The target was a thioredoxin family protein from Rhodobacterales: MIKLLAFLFAVAVPTTASADLYLLMAEEDGCIWCERWNDEIAHIYPKTAEGRVAPLQRYDLHGETPDVVFERRVHFTPTFILVDDGRELGRIEGYPGEDFFWGLLSLMFDRANVSLDQKG

The starting design was an 87-residue minibinder: NPEDAGLSPEQKEEKRKENYRIFLRVIARVLESDDYEFFDGLFKLLEKDVEEFKKKLLEFVEENYDQLKGIPPFEKAYKEAEKYFNQ

Co-folded model of the target and the binder:
């Protein structure tokens, strides 16, 4: 007699999703282009695919430096650093305005092999 | 440039320079360059001599075109800046 073994098991296939992926913003008091980024982008960013994949973190350039392996010293504000597992994958030095920020961010994600394929 | 309608000559010139600054920053990021002294020199040249800046900017773009061509932020920045090339 035929018997059918129907096994329902959810094999937890580990994916290479990084739990430590984030966008680090170097900022400082009196930075006009930091203020402009805050006014134009900051409130939108967490609502975007980019912001969900790489949540924003901030630090003061002149304050305590986060525990990150930078490719080189950070000298400009704003500087946006894509960080994965405590290591810099890429950076955008300066804010070129709203019209160009998203394209540069997308390029940085592409070069770092970061997928924005996280939404339904 | 219809977006510049109603601007004074001084405002038009500052807008032209701002578009050139944006283009240069985008180029530096697309190339992933850390040659800060070179780019700082170009930013300063823009403030001193816009026509010489434009000449050097376009020479630099030509020299690096294989790396720049087809990259969306570069193509967009180039399209915006070229509105001012013939002013």
């Amino acid at each position: 007699m035929i018997k059918l073994l129907a096994f329902l098991f959810a094999v937890a296939v580990p994916t290479t999703a990084s739990a430590d992926l984030y966008l680090l913003m170097a900022e400082e008091d009196g930075c006009i282009w930091c203020e402009r980024w805050n006014d134009e982008i900051a409130h939108i960013y967490p609502k975007t695919a980019e912001g969900r994949v790489a949540p924003l973190q901030r630090y003061d350039l002149h304050g305590e430096t986060p525990d990150v392996v930078f490719e080189r010293r950070v000298h400009f504000t704003p500087t946006f650093i894509l960080v994965d597992d405590g290591r810099e994958l890429g950076r955008i030095e300066g804010y070129p305005g709203e019209d160009f920020f998203w394209g540069l961010l997308s390029l940085m994600f592409d070069r770092a092999n970061v997928s924005l394929d996280q939404k339904g | 440039n219809p977006e510049d309608a109603g601007l004074s000559p001084e405002q038009k010139e500052e807008k032209r320079k701002e578009n050139y600054r944006i283009f240069l920053r985008v180029i530096a990021r697309v190339l992933e360059s850390d040659d800060y002294e070179f780019f700082d020199g170009l930013f300063k040249l823009l403030e001193k001599d816009v026509e010489e800046f434009k000449k050097k900017l376009l020479e630099f773009v030509e020299e690096n075109y294989d790396q720049l061509k087809g990259i969306p932020p570069f193509e967009k920045a180039y399209k915006e800046a070229e509105k001012y090339f013939n002013q």

The site combined a nonpolar surface, formed by target Ile92, Phe100, Gly103, Leu104 and Leu107, with the charged target residues Arg72, Glu93, Asp99 and Arg111. Binder helices 1 and 4 covered the nonpolar part, while helix 2 reached toward target Phe76. Every structure and every effect on binding described here was computed, not measured. Each mutant of the binder was compared with its parent sequence, the best design up to that point.

## Mutant 1

With Ile22 to Leu and Tyr36 to Asp on the binder, predicted affinity decreased relative to the parent sequence. Ile22 had rested on target Phe100, while Tyr36 had lain against target Phe76 and hydrogen-bonded to target Arg72 and Glu93. The mutant could not be placed reliably. A short carboxylate may have suited the neighbourhood of Glu93 poorly, but the replacements were not separated.

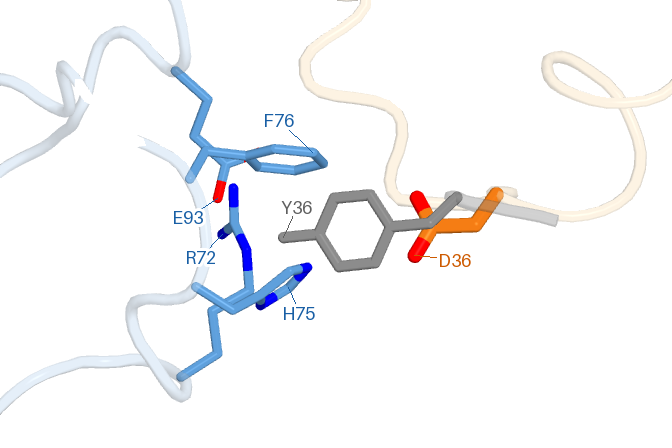
Tyr36 to Asp, with the old side chain gray, the new one orange, and target Arg72, His75, Phe76 and Glu93 blue. Throughout, dashed lines are the polar contacts of just the one model drawn; the text goes by what most predictions agree on, which may be fewer bonds.

## Mutant 2

With Ile22 to Ser and Pro73 to Val, the binder was predicted to grip the target far better. Ser22, in helix 1, kept the contact with target Phe100, reached target Pro96 and hydrogen-bonded to its backbone. Val73, in helix 4, retained target Gly103 and Leu104 and added Phe100. Binder Arg25 and Glu80 also settled against Pro96 and Phe100, respectively, although binder Glu32 lost its salt bridge to target Arg111.

A small hydrogen-bonding side chain and a branched nonpolar one may together have seated the helices more closely, though neither could be credited alone. This mutant became the parent sequence.

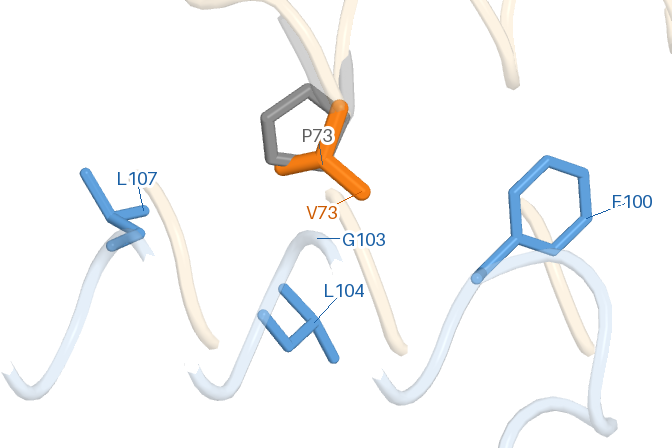
Pro73 to Val beside target Phe100, Gly103, Leu104 and Leu107.

## Mutant 3

The modelled grip of the mutant carrying Glu18 to Ala and Ala77 to Leu loosened greatly. Glu18 had only grazed target Trp33, whereas Ala77, in helix 4, had sat against target Phe100. No dependable binding arrangement emerged. Leucine may have crowded a space suited to a methyl group, although its effect was not isolated.

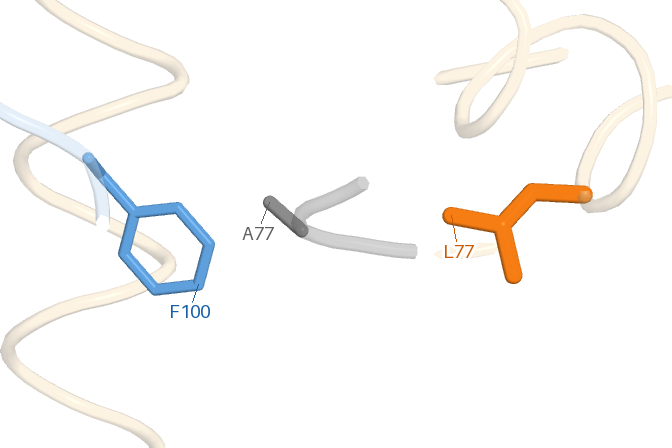
Ala77 to Leu, laid onto the parent's pose beside target Phe100.

## Mutant 4

When the binder took on Val26 to Tyr, its predicted engagement with the target was severely impaired. Val26, in helix 1, had fitted against target Phe100 and Leu104. The mutant's position was too uncertain to assign contacts, but the large phenolic ring probably could not occupy the space that held valine.

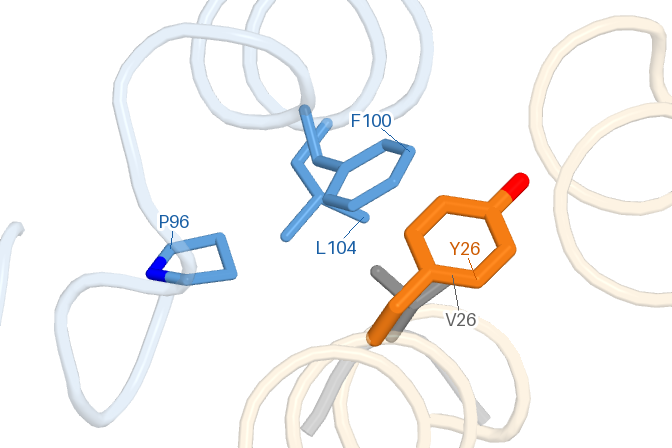
Val26 to Tyr, laid onto the parent's pose with target Pro96, Phe100 and Leu104.

## Mutant 5

The replacement evaluated was Tyr36 to Phe, and the result was a looser predicted binder than the parent sequence. Phenylalanine still met target Phe76, but lost tyrosine's hydrogen bonds to target Arg72 and Glu93 and its packing against target His75 and Glu93. Since the two side chains differ only by a hydroxyl, that group appeared to help hold helix 2 in this parent.

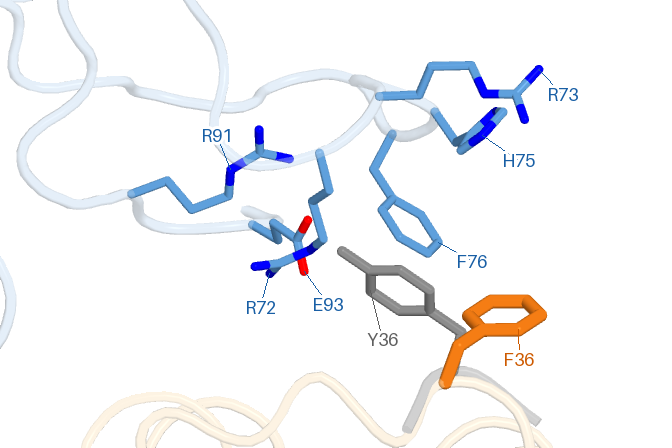
Tyr36 to Phe among target residues including Arg72, His75, Phe76 and Glu93.

## Mutant 6

For Arg25 to Ile, the prediction was better binding. Arg25, in helix 1, had touched target Pro96, and isoleucine covered target Gly94 as well. A compact nonpolar side chain plausibly matched this loop better than a long, charged one.

Nearby, binder Glu18 gained a salt bridge to target Arg36, and binder Arg21 met target Trp33 and hydrogen-bonded to the backbone of target Tyr95. In exchange, binder Val30 left target Leu107, and binder Tyr36 lost its hydrogen bonds. The mutant was carried forward as the parent sequence.

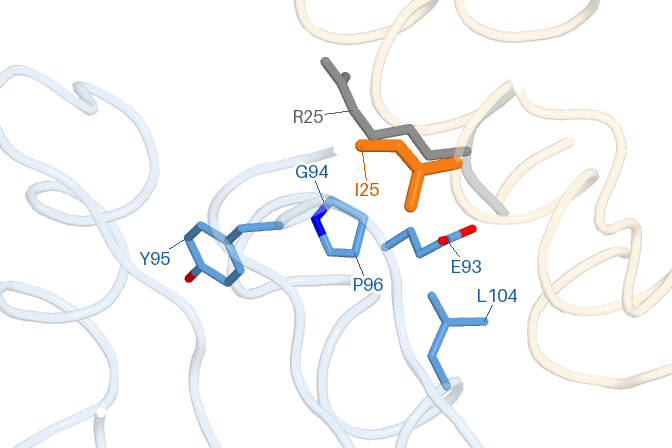
Arg25 to Ile with target Glu93, Gly94, Tyr95, Pro96 and Leu104.

## Mutant 7

With Asp34 to Trp and Asp40 to Tyr on the binder, computed affinity fell far below that of the parent. Trp34, in a loop, kept the contact with target Arg72 and added target Glu93, while Tyr40, in helix 2, stayed on target Phe76. Binder Arg29 lost its salt bridge to Glu93 and approached the like charge of target Arg111. That rearrangement may have outweighed a restored bridge between binder Glu32 and Arg111.

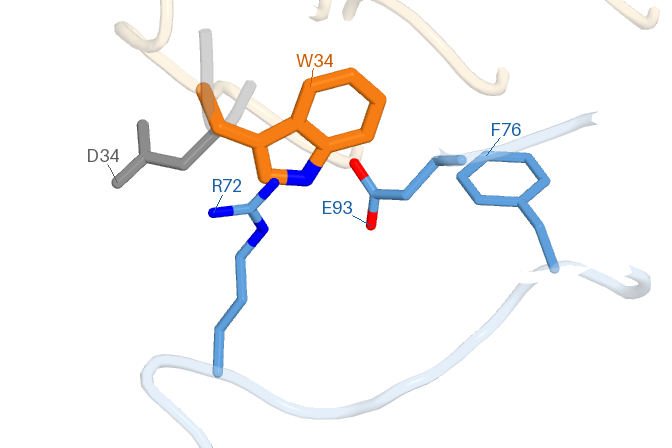
Asp34 to Trp beside target Arg72, Phe76 and Glu93.

## Mutant 8

With Val30 to Trp, the binder was expected to grip the target much worse. Val30, in helix 1, had hydrogen-bonded through its backbone to target Arg111, and the mutant yielded no trustworthy complex. Tryptophan has the same backbone groups, so its bulk was the more likely cause.

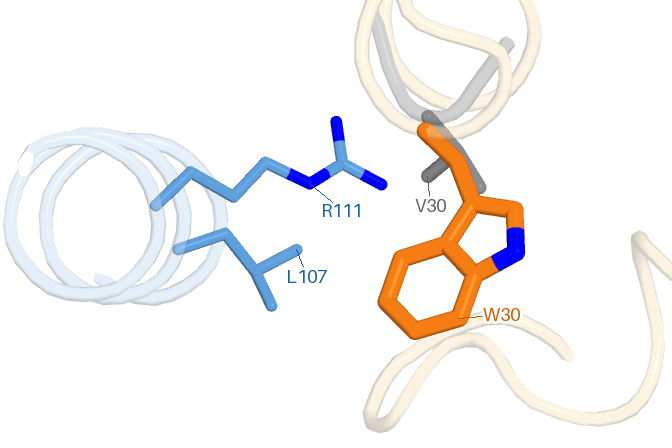
Val30 to Trp near target Leu107 and Arg111.

## Mutant 9

The predicted grip of the Glu18 to Gln mutant neither tightened nor loosened appreciably. Glutamine remained against target Trp33 but, being neutral, gave up the salt bridge to target Arg36. That ion pair apparently contributed little, as is common where water competes for the charges. The parent sequence was retained.

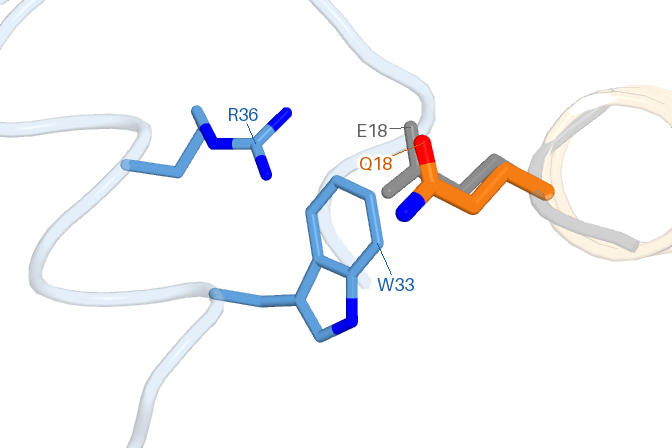
Glu18 to Gln beside target Trp33 and Arg36.

## Mutant 10

When the binder took on Asp40 to Asn and Ala77 to Glu, its modelled engagement was greatly impaired. The original residues had touched target Phe76 and Phe100, respectively, and the mutant could not be positioned with confidence. A carboxylate against Phe100 would probably be costly. As in mutant 3, however, the larger residue at binder position 77 came with a second replacement.

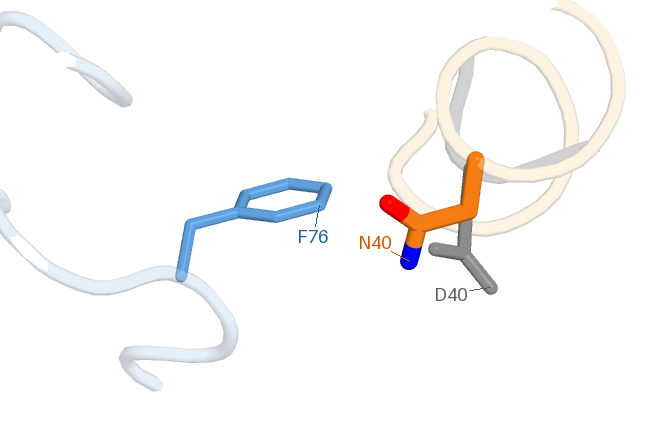
Asp40 to Asn, laid onto the parent's pose beside target Phe76.

## Mutant 11

Val30 to Gln and Glu32 to Asp were evaluated together and gave a much looser predicted binder. Both original residues had engaged target Arg111, but neither new one held a lasting contact. The binder shifted, and its Arg29 lost target Ile92, Glu93 and Leu104. This stretch of helix and loop therefore seemed to help set the binder's position.

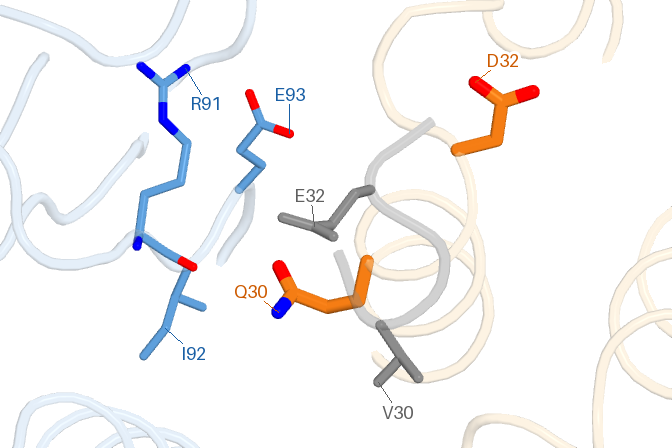
Val30 to Gln and Glu32 to Asp, with the parent laid onto the new pose near target Arg91, Ile92 and Glu93.

## Mutant 12

For Arg21 to Val with Tyr36 to Gly, the prediction was far worse binding. Val21 no longer reached target Trp33 or the backbone of target Tyr95, and Gly36 had no side chain to lay against target His75 and Phe76. Either loss could have mattered, and a regained salt bridge from binder Glu32 to target Arg111 did not compensate.

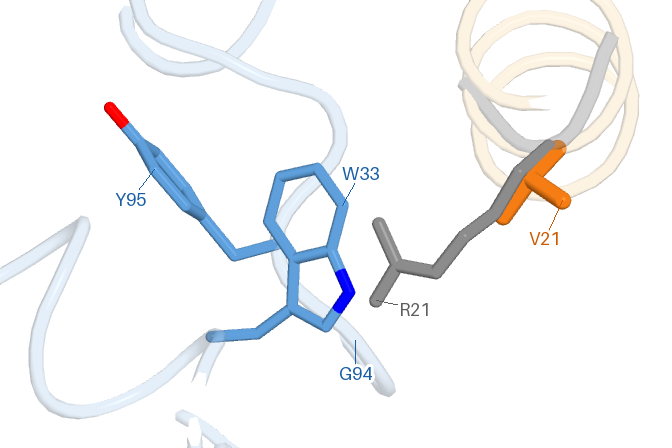
Arg21 to Val with target Trp33, Gly94 and Tyr95.

## Mutant 13

With Arg29 to Pro on the binder, computed affinity roughly matched the parent's. Proline kept the contact with target Leu104 and the backbone hydrogen bond to target Arg111, but lost target Ile92 and the salt bridge to target Glu93. Removing a positive charge near target Arg72 may have offset those losses and proline's usual cost in a helix. The replacement was not kept.

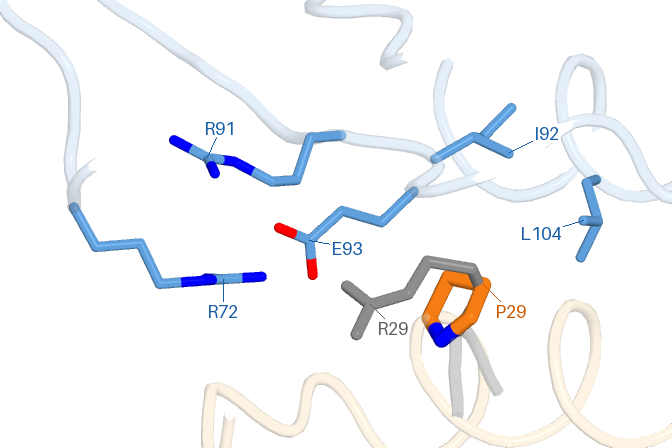
Arg29 to Pro among target Arg72, Arg91, Ile92, Glu93 and Leu104.

## Mutant 14

With Asp34 to Gln, the binder was predicted to grip the target about as well as before. Glutamine lay against target Arg72 as aspartate had, suggesting that this loop position needed no negative charge. Binder Tyr36 recovered a hydrogen bond to Arg72 without evident net benefit, and the parent sequence stood.

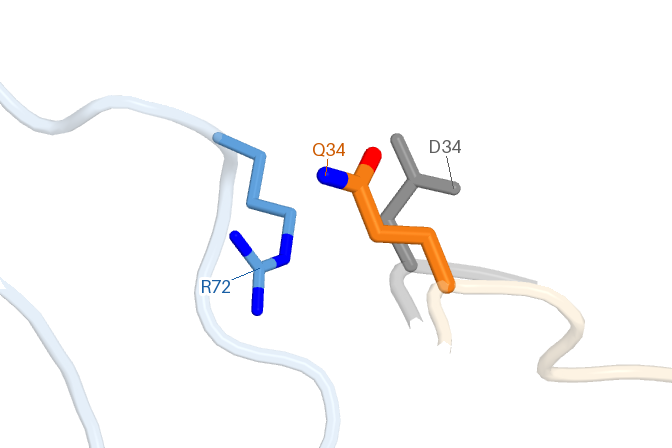
Asp34 to Gln beside target Arg72.

## Mutant 15

The modelled grip of the mutant carrying Ser33 to Trp and Tyr36 to Thr was essentially unchanged. Binder position 33 only brushed target Arg72 with either side chain. Thr36 kept target His75 but not Phe76, and binder Ile71 left target Leu107. The ring at binder position 36 thus appeared dispensable in this combination. Neither replacement was carried forward.

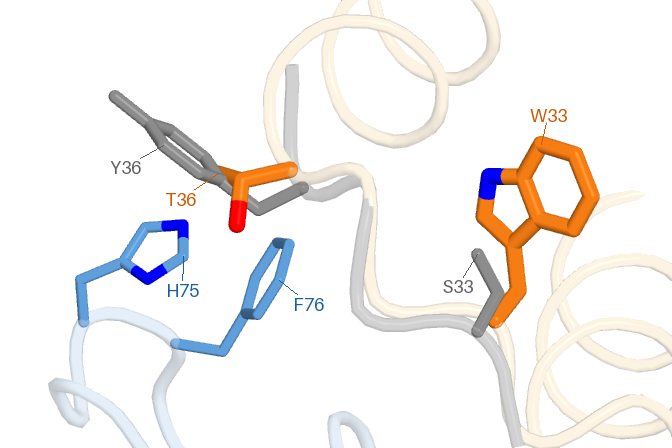
Tyr36 to Thr and Ser33 to Trp, with target His75 and Phe76.

## Mutant 16

When the binder took on Glu18 to Val and Ile71 to Asn, its expected engagement was preserved. Val18 still met target Trp33, without the salt bridge to target Arg36. Asn71 only skimmed target Leu107, where isoleucine had packed, and binder Val73 lost target Phe100. The lost contacts seemed to carry little net weight, and the parent was kept.

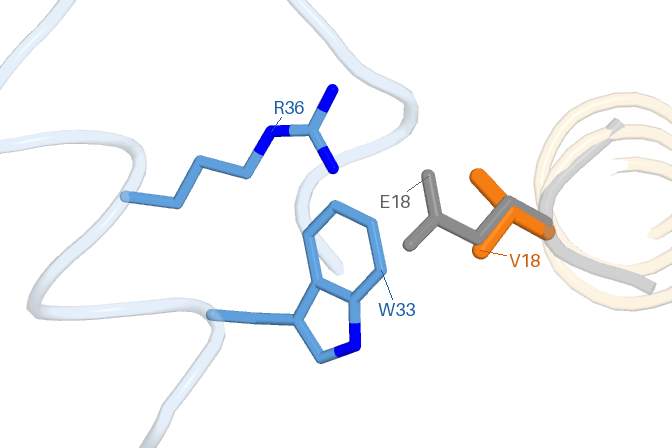
Glu18 to Val beside target Trp33 and Arg36.

## Mutant 17

The pair evaluated was Arg21 to Phe and Asp34 to Glu, and it gave a looser predicted binder. Phe21 stayed on target Trp33 but lacked arginine's hydrogen bond to the backbone of target Tyr95. Glu34 added a salt bridge to target Arg72, while binder Val26 and Ile71 lost target Leu104 and Leu107, respectively. The missing bond and packing may have outweighed the new polar contacts.

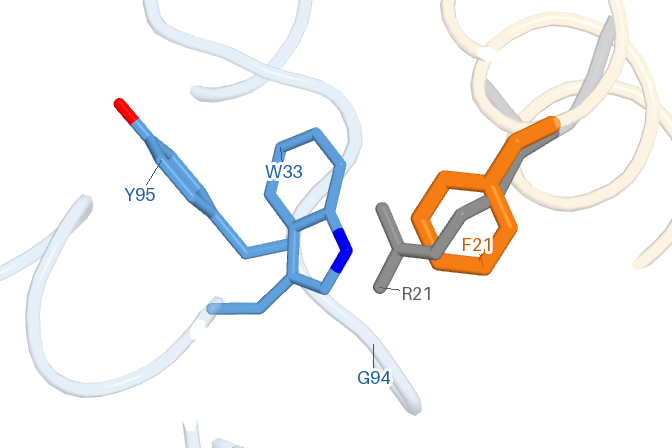
Arg21 to Phe with target Trp33, Gly94 and Tyr95.

## Mutant 18

For Glu18 to Asp with Asp34 to Tyr, much worse binding was predicted. Asp18 kept target Trp33 but lost the bridge to target Arg36, and Tyr34 came away from target Arg72. Binder Tyr36 also left target Phe76, and binder Lys76 lost its hydrogen bond to the backbone of target Asp99. Because the Arg36 bridge had been dispensable before, the ring at position 34 was the likelier cause, though it was not tested alone.

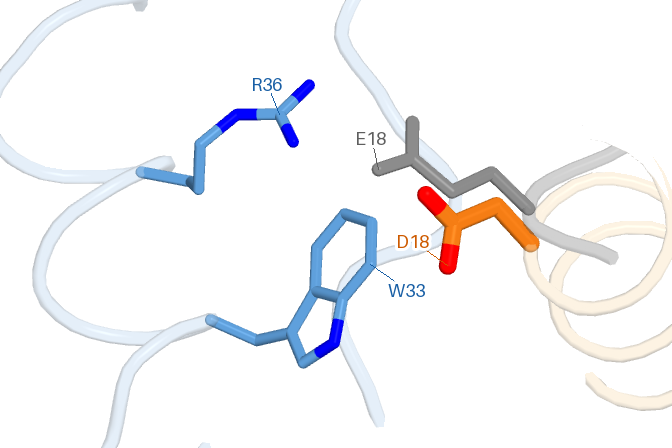
Glu18 to Asp beside target Trp33 and Arg36.

## The resulting design

The best design was mutant 6, which combined Ile22 to Ser, Arg25 to Ile and Pro73 to Val and was predicted to bind far better than the start: NPEDAGLSPEQKEEKRKENYRSFLIVIARVLESDDYEFFDGLFKLLEKDVEEFKKKLLEFVEENYDQLKGIPVFEKAYKEAEKYFNQ

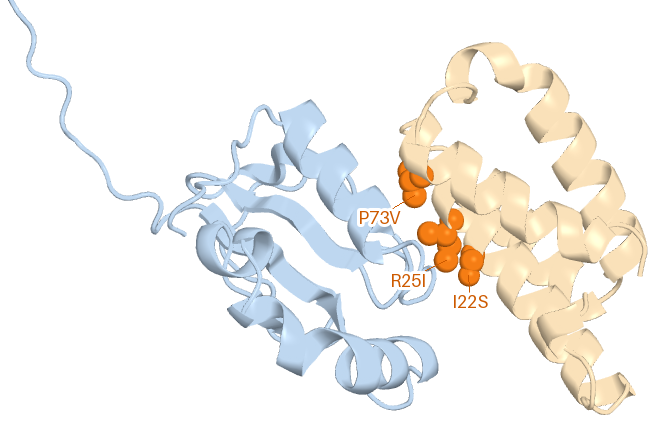
The whole final complex, with the target pale blue, the binder pale orange and the side chains that differ from the start as orange spheres.

The predictions favored compact side chains against the target surface from Gly94 to Leu104. On the binder, these were branched nonpolar residues at 25 and 26, serine at 22 together with valine at 73, and alanine at 77. Around this core, they favored binder Arg21 reaching the backbone of target Tyr95, and binder Val30 and Glu32 beside target Arg111. Tyrosine suited binder position 36, although threonine was tolerated in one pairing.

The predictions disfavored large aromatic residues at binder positions 26 and 30. On the weaker evidence of double mutants, they also disfavored aromatic residues at 34, larger residues at 77, aspartate or glycine at 36, and the loss of arginine at 21. Salt bridges from binder positions 18 and 29 could be given up at little computed cost, which suggested that this target rewarded close fit and backbone hydrogen bonds more than paired charges.